Scientist: The target is the Ig-like domain of zebrafish leucine-rich repeat and fibronectin type III domain-containing protein 1-like protein, and the binder is a nanobody.

The target sequence is: PPVITRKSPKTFAMEGQPTSLKCKANGDPDPDVHWISPEGRLIANTSRTLSFSNGSLEINITSLKDTGIFTCIASNAAGESTGTVELVVS

The starting nanobody is: EVQLQASGGGLVQAGGSLRLSCAASRSLFSSIYMGWYRQAPGKQRELVASIIGRHLTFYPDSVKGRFAISRDNAENTVYLQMNSLKPEDTAVYYCNTVYVSRGEFWGQGTQVTVSS

Folding the sequences together gives this model.
Amino acid sequence: PPVITRKSPKTFAMEGQPTSLKCKANGDPDPDVHWISPEGRLIANTSRTLSFSNGSLEINITSLKDTGIFTCIASNAAGESTGTVELVVS
Amino acid sequence: EVQLQASGGGLVQAGGSLRLSCAASRSLFSSIYMGWYRQAPGKQRELVASIIGRHLTFYPDSVKGRFAISRDNAENTVYLQMNSLKPEDTAVYYCNTVYVSRGEFWGQGTQVTVSS
């Protein structure tokens, strides 16, 4: 099963600026990472947000509504593991 | 390649209950995310429930305590139990799921109408 080995600390961002959150996981097979918003919504790739399977979440234009606890889920055929990353936007 | 079929919508009186079903054509054993969303006319689609893995659930405050998401892997079906329904719950409801190594799939909507 995947193991989350590194994730972003509590992250502070400015409204309107880009922000990056990281959630690194190891496993065999190499795990995929998905991101869940503070409201529980799966984060899809859009012009504003890009979720990469390697564990990066890029927010091109950060909004005050992005404040909250994001959940990353790392998964492969053997199982899954979750972690949390807090983002504070001002 | 994966089909999701949402059903169970209909017309119901305020205070009533409905259970929506989302049947998957592929085993849910490898599904890591399942969600129910709704969209009323002129509104953006909003999440009403999600389940991550086996047990981690999320609900917005507008439905917390009234809606419950569950999964039944034997039937390859995700359920949304909706209790204490209000006219503002009227919307088309959509389900989605994410499978390991296959990505995200969406179902067609099912209409829920709550009359006062």

Where do they meet?

Colleague: On a patch of target strands, including H34, I36, I73 and S75, and the neighbouring loop that carries G40, R41 and L42. The nanobody uses all three CDR loops, plus framework residues Y37 and L47. Numbering runs sequentially along each chain, not by an antibody scheme. Every structure and outcome here is a computer prediction, with nothing measured in a lab.

Scientist: Call the best design at any point the parent. What does F58L/V100N do?

Colleague: It comes out about level in silico, so the starting design remains the parent. In CDR2, leucine keeps phenylalanine's contact with target G40 but loses E39. In CDR3, valine rests against target N76, while asparagine also reaches S75 and hydrogen-bonds to the N76 backbone. Binder L47 loses target R41. The two substitutions may offset each other, or each may matter little.

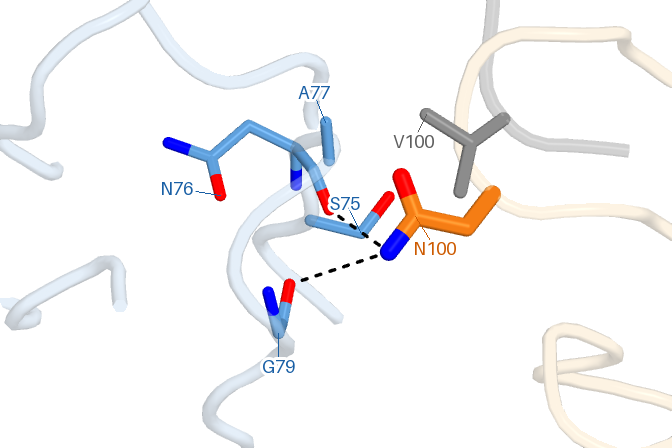
V100N beside target S75, N76, A77 and G79, with the old side chain gray, the new one orange and target residues blue. Dashes in these pictures mark polar contacts in a single prediction; the description keeps to bonds found in a majority of the models.

Scientist: What about Y33F, in CDR1?

Colleague: That is a predicted loss. Tyrosine lies against target I36, R41 and L42 and hydrogen-bonds to the backbone of G40 and L42. With phenylalanine, the complex cannot be placed reliably. Since only the hydroxyl is removed, its hydrogen bonding probably helps locate the binder.

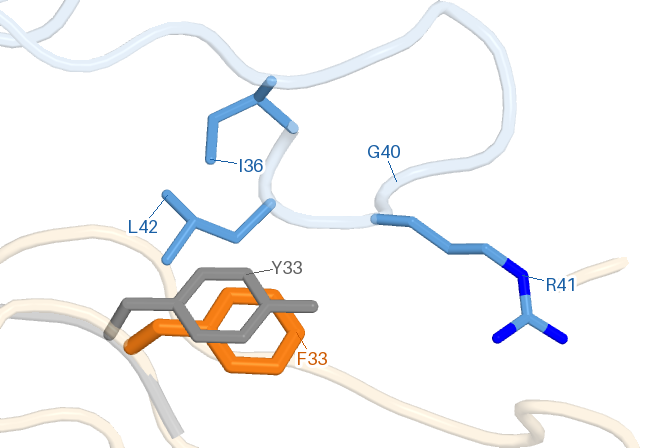
Y33F with target I36, G40, R41 and L42.

Scientist: And I52L, in CDR2?

Colleague: The prediction hardly moves, and isoleucine stays. Both side chains touch target I36 and I73, with leucine adding T71. This hydrophobic patch seems to accept either shape, and the extra contact brings no evident benefit.

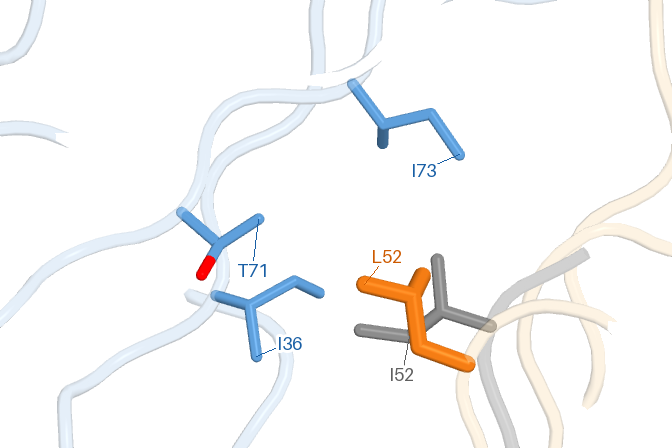
I52L beside target I36, T71 and I73.

Scientist: How does Y33K fare?

Colleague: It underperforms badly in silico. No dependable pose replaces the one with tyrosine against the target loop. A flexible, positive lysine probably cannot stand in for the ring and hydroxyl, especially beside the positive target R41.

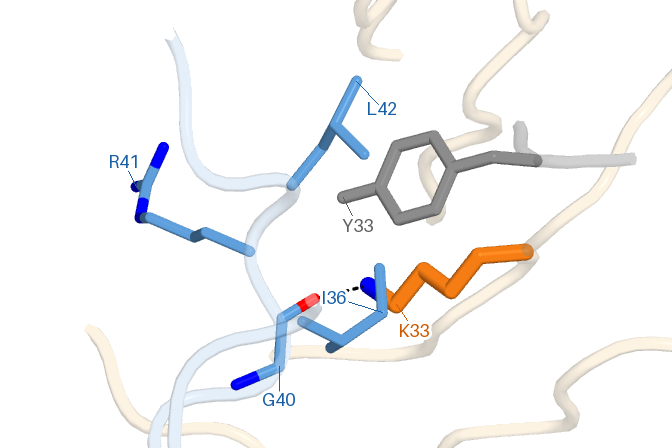
Y33K with target I36, G40, R41 and L42.

Scientist: What happens with I32P, in CDR1?

Colleague: It gives a predicted gain and becomes the parent. Isoleucine touches target H34 and S75, whereas proline touches H34 and L42 in a shifted pose. The backbones of binder R54 and H55 now hydrogen-bond to target E80, and binder F58 reaches target I36. Binder Y33 gives up target I36 and its bonds to the loop backbone. Proline restricts the chain, so the benefit may come from reseating the whole binder.

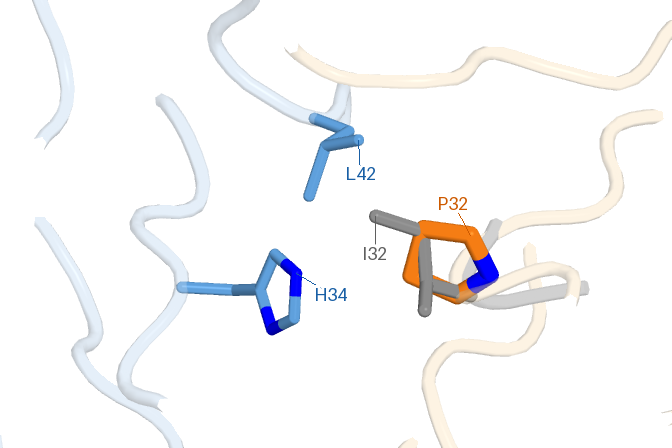
I32P near target H34 and L42, with the old binder laid onto the new pose.

Scientist: And I52V on that parent?

Colleague: Valine outperforms isoleucine in silico and is carried forward. It touches the same target pair, I36 and I73, with one carbon fewer. Binder Y33 regains its bond to the target G40 backbone, while binder H55 loses its bond to target E80. Perhaps the smaller side chain lets its neighbours settle better.

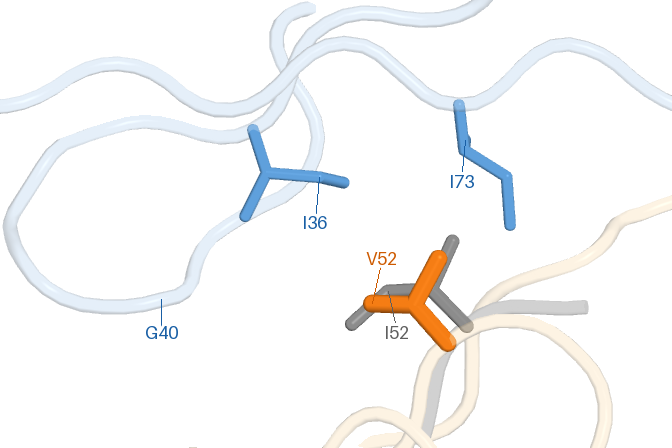
I52V beside target I36, G40 and I73.

Scientist: What does V52H do?

Colleague: The result is a predicted loss. Histidine still meets target I36 and I73, and binder L56 gains a contact with that same I73. A polar ring probably suits these hydrophobic side chains less well than valine does, even with the contacts preserved.

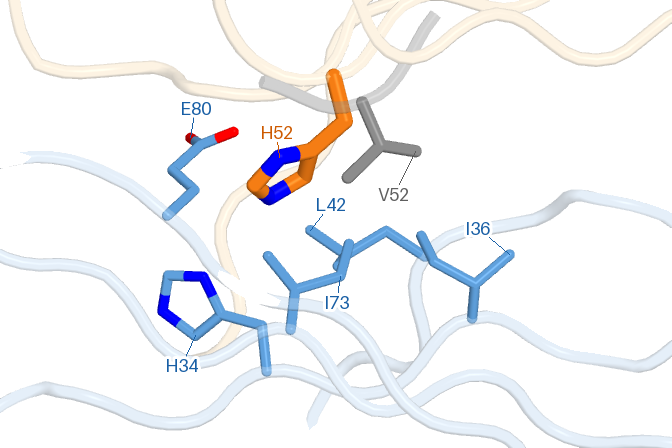
V52H among target H34, I36, L42, I73 and E80.

Scientist: How about V98I, in CDR3?

Colleague: This step is a predicted gain, so the parent now carries I32P/I52V/V98I. Either side chain sits against target L42. Elsewhere, binder E104 forms a salt bridge with target R41, and binder V100 leaves target S51. The benefit could be indirect, through that new charge pair.

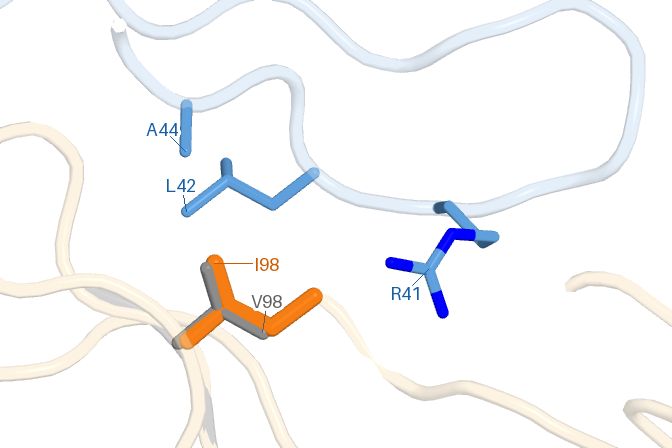
V98I near target R41, L42 and A44.

Scientist: What comes of F58P/I98L?

Colleague: A large predicted loss. Binder F58 lies against target I36 and G40, but proline only grazes E39. Leucine at binder position 98 keeps target L42 and adds H34. The pose moves, bringing binder T57 onto target G40 and breaking the bond from binder R54 to target E80. Losing the aromatic ring is a plausible cause, but the substitutions are not tested separately.

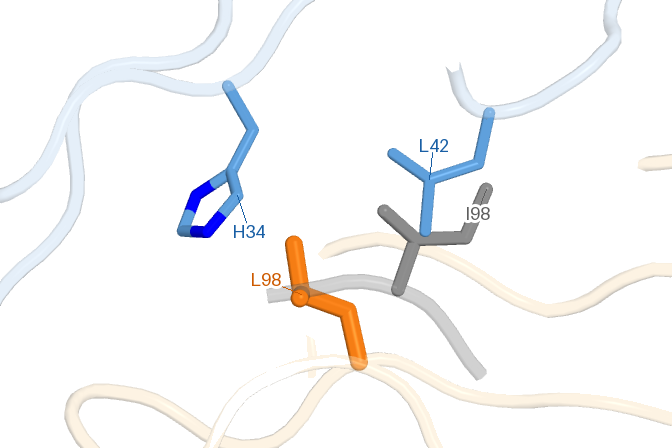
I98L near target H34 and L42, with the old binder laid onto the new pose.

Scientist: And P32I?

Colleague: It underperforms the parent by a wide margin in silico. Proline touches target H34, whereas isoleucine lands on I73 and S75 as the binder shifts. Binder Y33 gains target I36 and a bond to the L42 backbone but leaves R41. Hydrogen bonds from binder Y37 to target R41 and from binder V100 to target N45 disappear, which may explain the cost.

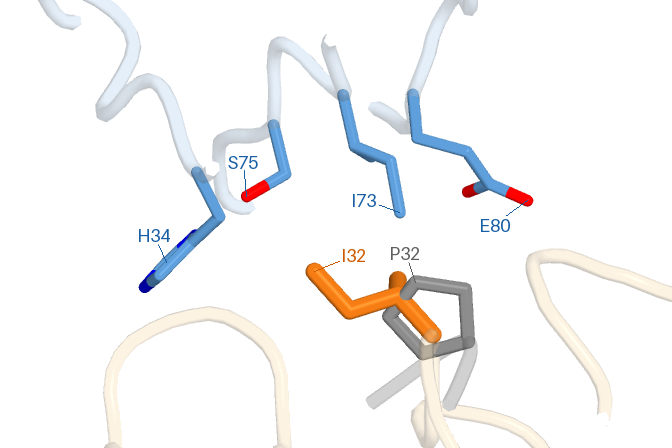
P32I with target H34, I73, S75 and E80, the old binder overlaid on the new pose.

Scientist: What is the effect of S50R, in CDR2?

Colleague: The predicted loss is large. Serine hydrogen-bonds to the target G40 backbone, and with arginine no trustworthy pose emerges. There is probably too little room for a long side chain, and the charge of nearby target R41 may add repulsion.

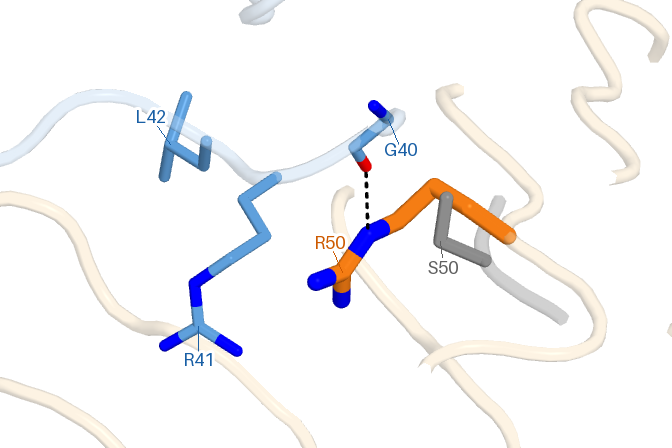
S50R with target G40, R41 and L42.

Scientist: How does P32G/Y33H compare?

Colleague: It strongly underperforms in silico. Glycine loses proline's contact with target H34 and finds no stable replacement. Histidine keeps tyrosine's contacts with target R41 and L42, but bonds to the backbone of L42 instead of G40. Binder I98 gains target R41, and binder V100 gains target H34 and L42. A looser CDR1, the altered hydrogen bond or both could be responsible.

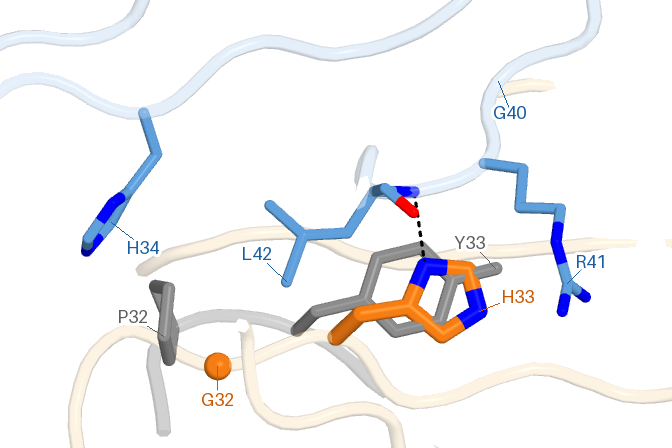
P32G/Y33H beside target H34, G40, R41 and L42.

Scientist: And E104Y, in CDR3?

Colleague: That brings a predicted loss. Glutamate's salt bridge with target R41 gives way to tyrosine contacts with H34 and L42. The pose changes, binder P32 moves from target H34 to S75, and target R41 loses its contact with binder Y33 and its hydrogen bond with binder Y37. The new packing apparently cannot repay the disruption around that arginine.

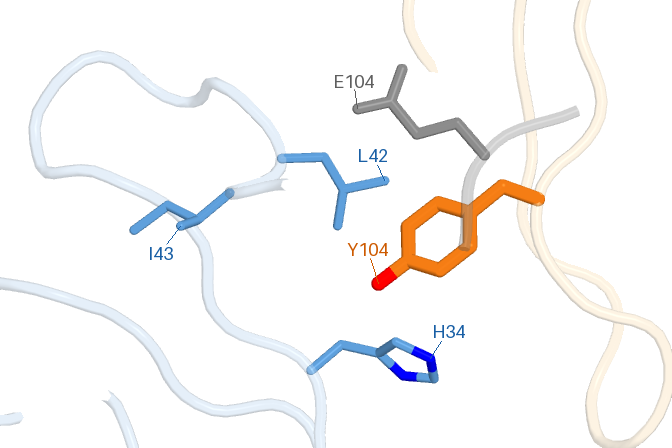
E104Y near target H34, L42 and I43, with the old binder laid onto the new pose.

Scientist: What does L28I/P32I give?

Colleague: The pair outperforms the parent in silico and replaces it. Where proline touches target H34, isoleucine now reaches H34, L42 and I73. Binder position 28, also in CDR1, makes no lasting target contact before or after. Since P32I alone is a large predicted loss on the same parent, L28I makes the difference in this pairing. It may reshape CDR1, although the contacts do not show how.

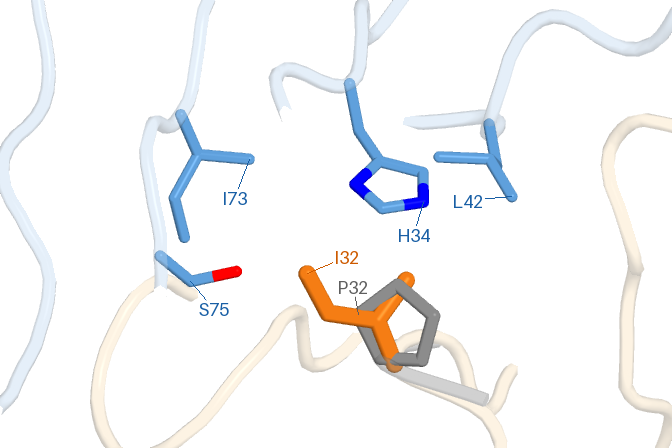
P32I among target H34, L42, I73 and S75.

Scientist: How about Y33S?

Colleague: Serine produces a large predicted loss. Tyrosine's packing against target R41 and L42 and its bond to the G40 backbone vanish, with nothing steady in their place. A hydroxyl seems of little use without the ring that carries it to the loop.

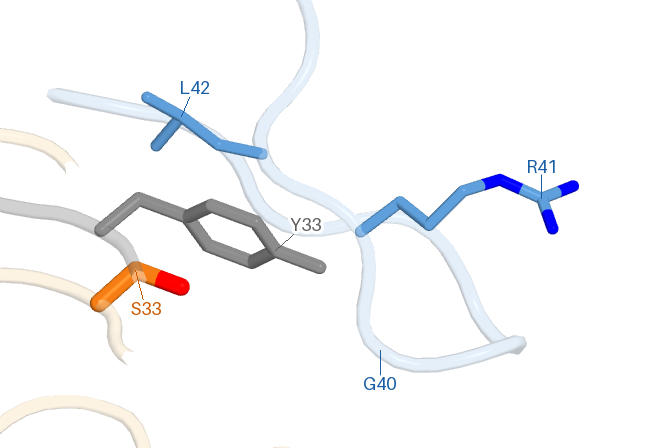
Y33S with target G40, R41 and L42.

Scientist: And S101R, in CDR3?

Colleague: It is essentially neutral in silico, so the parent stands. Both serine and arginine only brush target N45, suggesting a peripheral position with room to spare.

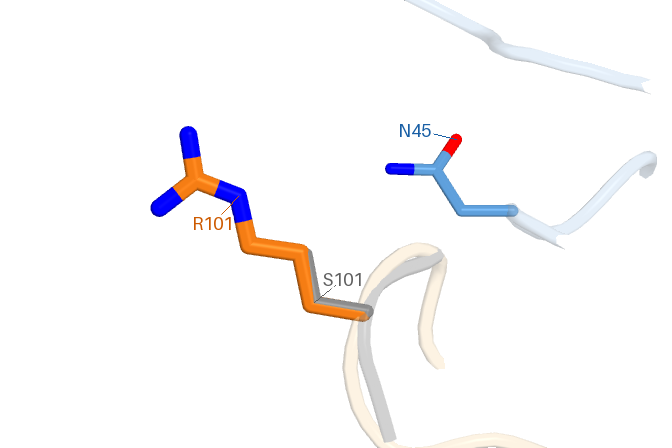
S101R near target N45.

Scientist: What happens with I32P/S101G?

Colleague: This step underperforms heavily in silico. Binder position 32 keeps target I73 but trades H34 and L42 for S75, while glycine skims target D32 instead of N45. In the shifted pose, binder Y33 leaves target R41 for I36, and binder R54 loses target E80. Proline helps earlier, but here it accompanies binder I28 and a flexible glycine, so its own share is unclear.

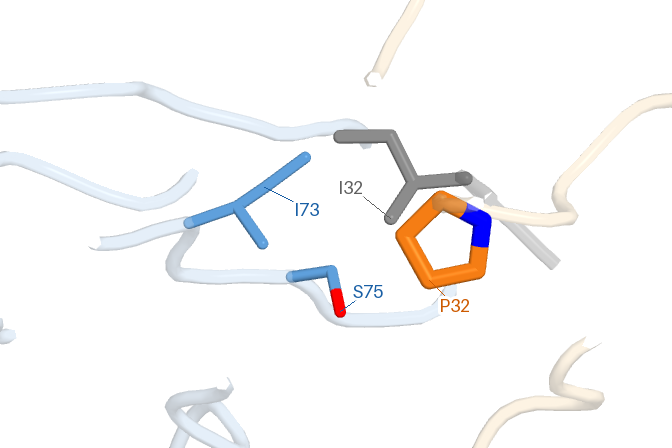
I32P near target I73 and S75, with the old binder laid onto the new pose.

Scientist: What about I98S?

Colleague: There is little predicted change, and isoleucine is retained. Serine scarcely reaches target L42, where isoleucine rests, and binder I32 also loses that contact. A new hydrogen bond from binder S101 to target N45 may compensate. Hydrophobic bulk alone therefore seems not to explain binder position 98.

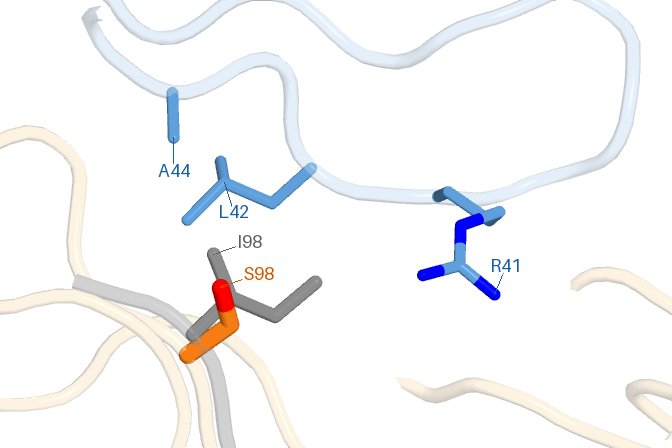
I98S near target R41, L42 and A44.

Scientist: Which design is best overall?

Colleague: The one carrying L28I/I52V/V98I, with position 32 back at its original isoleucine. It far outperforms the starting design in silico, and its interface is confidently predicted.

Its sequence is: EVQLQASGGGLVQAGGSLRLSCAASRSIFSSIYMGWYRQAPGKQRELVASIVGRHLTFYPDSVKGRFAISRDNAENTVYLQMNSLKPEDTAVYYCNTIYVSRGEFWGQGTQVTVSS

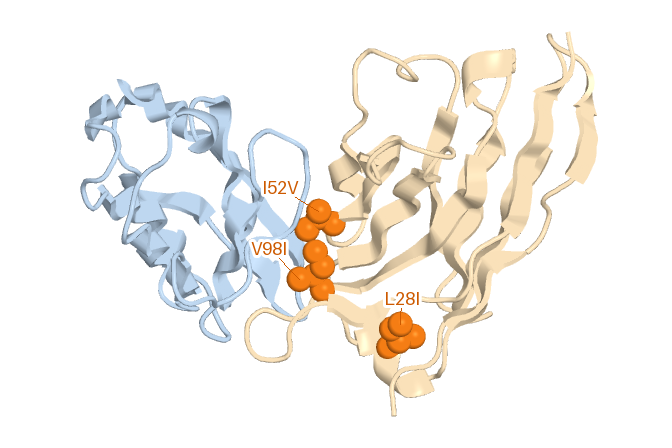
The whole final complex, with the target pale blue, the binder pale orange and side chains that differ from the start as orange spheres.

Scientist: So what does this target want from a binder?

Colleague: The predictions favor a close fit around the target loop from G40 to L42. Binder Y33 supplies a ring and a hydroxyl, the small binder S50 bonds to the loop backbone, and binder Y37 and the acidic E104 engage target R41.

Over target I36 and I73, they favor a compact aliphatic residue at binder position 52, with valine the best tried, alongside the aromatic F58. Binder I32, when paired with I28, spans target H34, L42 and I73. The backbones of binder R54 and V100 add hydrogen bonds to target E80 and N45, respectively. Binder position 98 accepts isoleucine or serine, and 101 accepts serine or arginine.

On the binder, the predictions argue against replacing Y33, putting a long charged residue at 50 or a polar ring at 52, and trading the charge at 104 for an aromatic ring. They also suggest judging position 32 together with its neighbours, since the same substitution can accompany a predicted gain or a large predicted loss.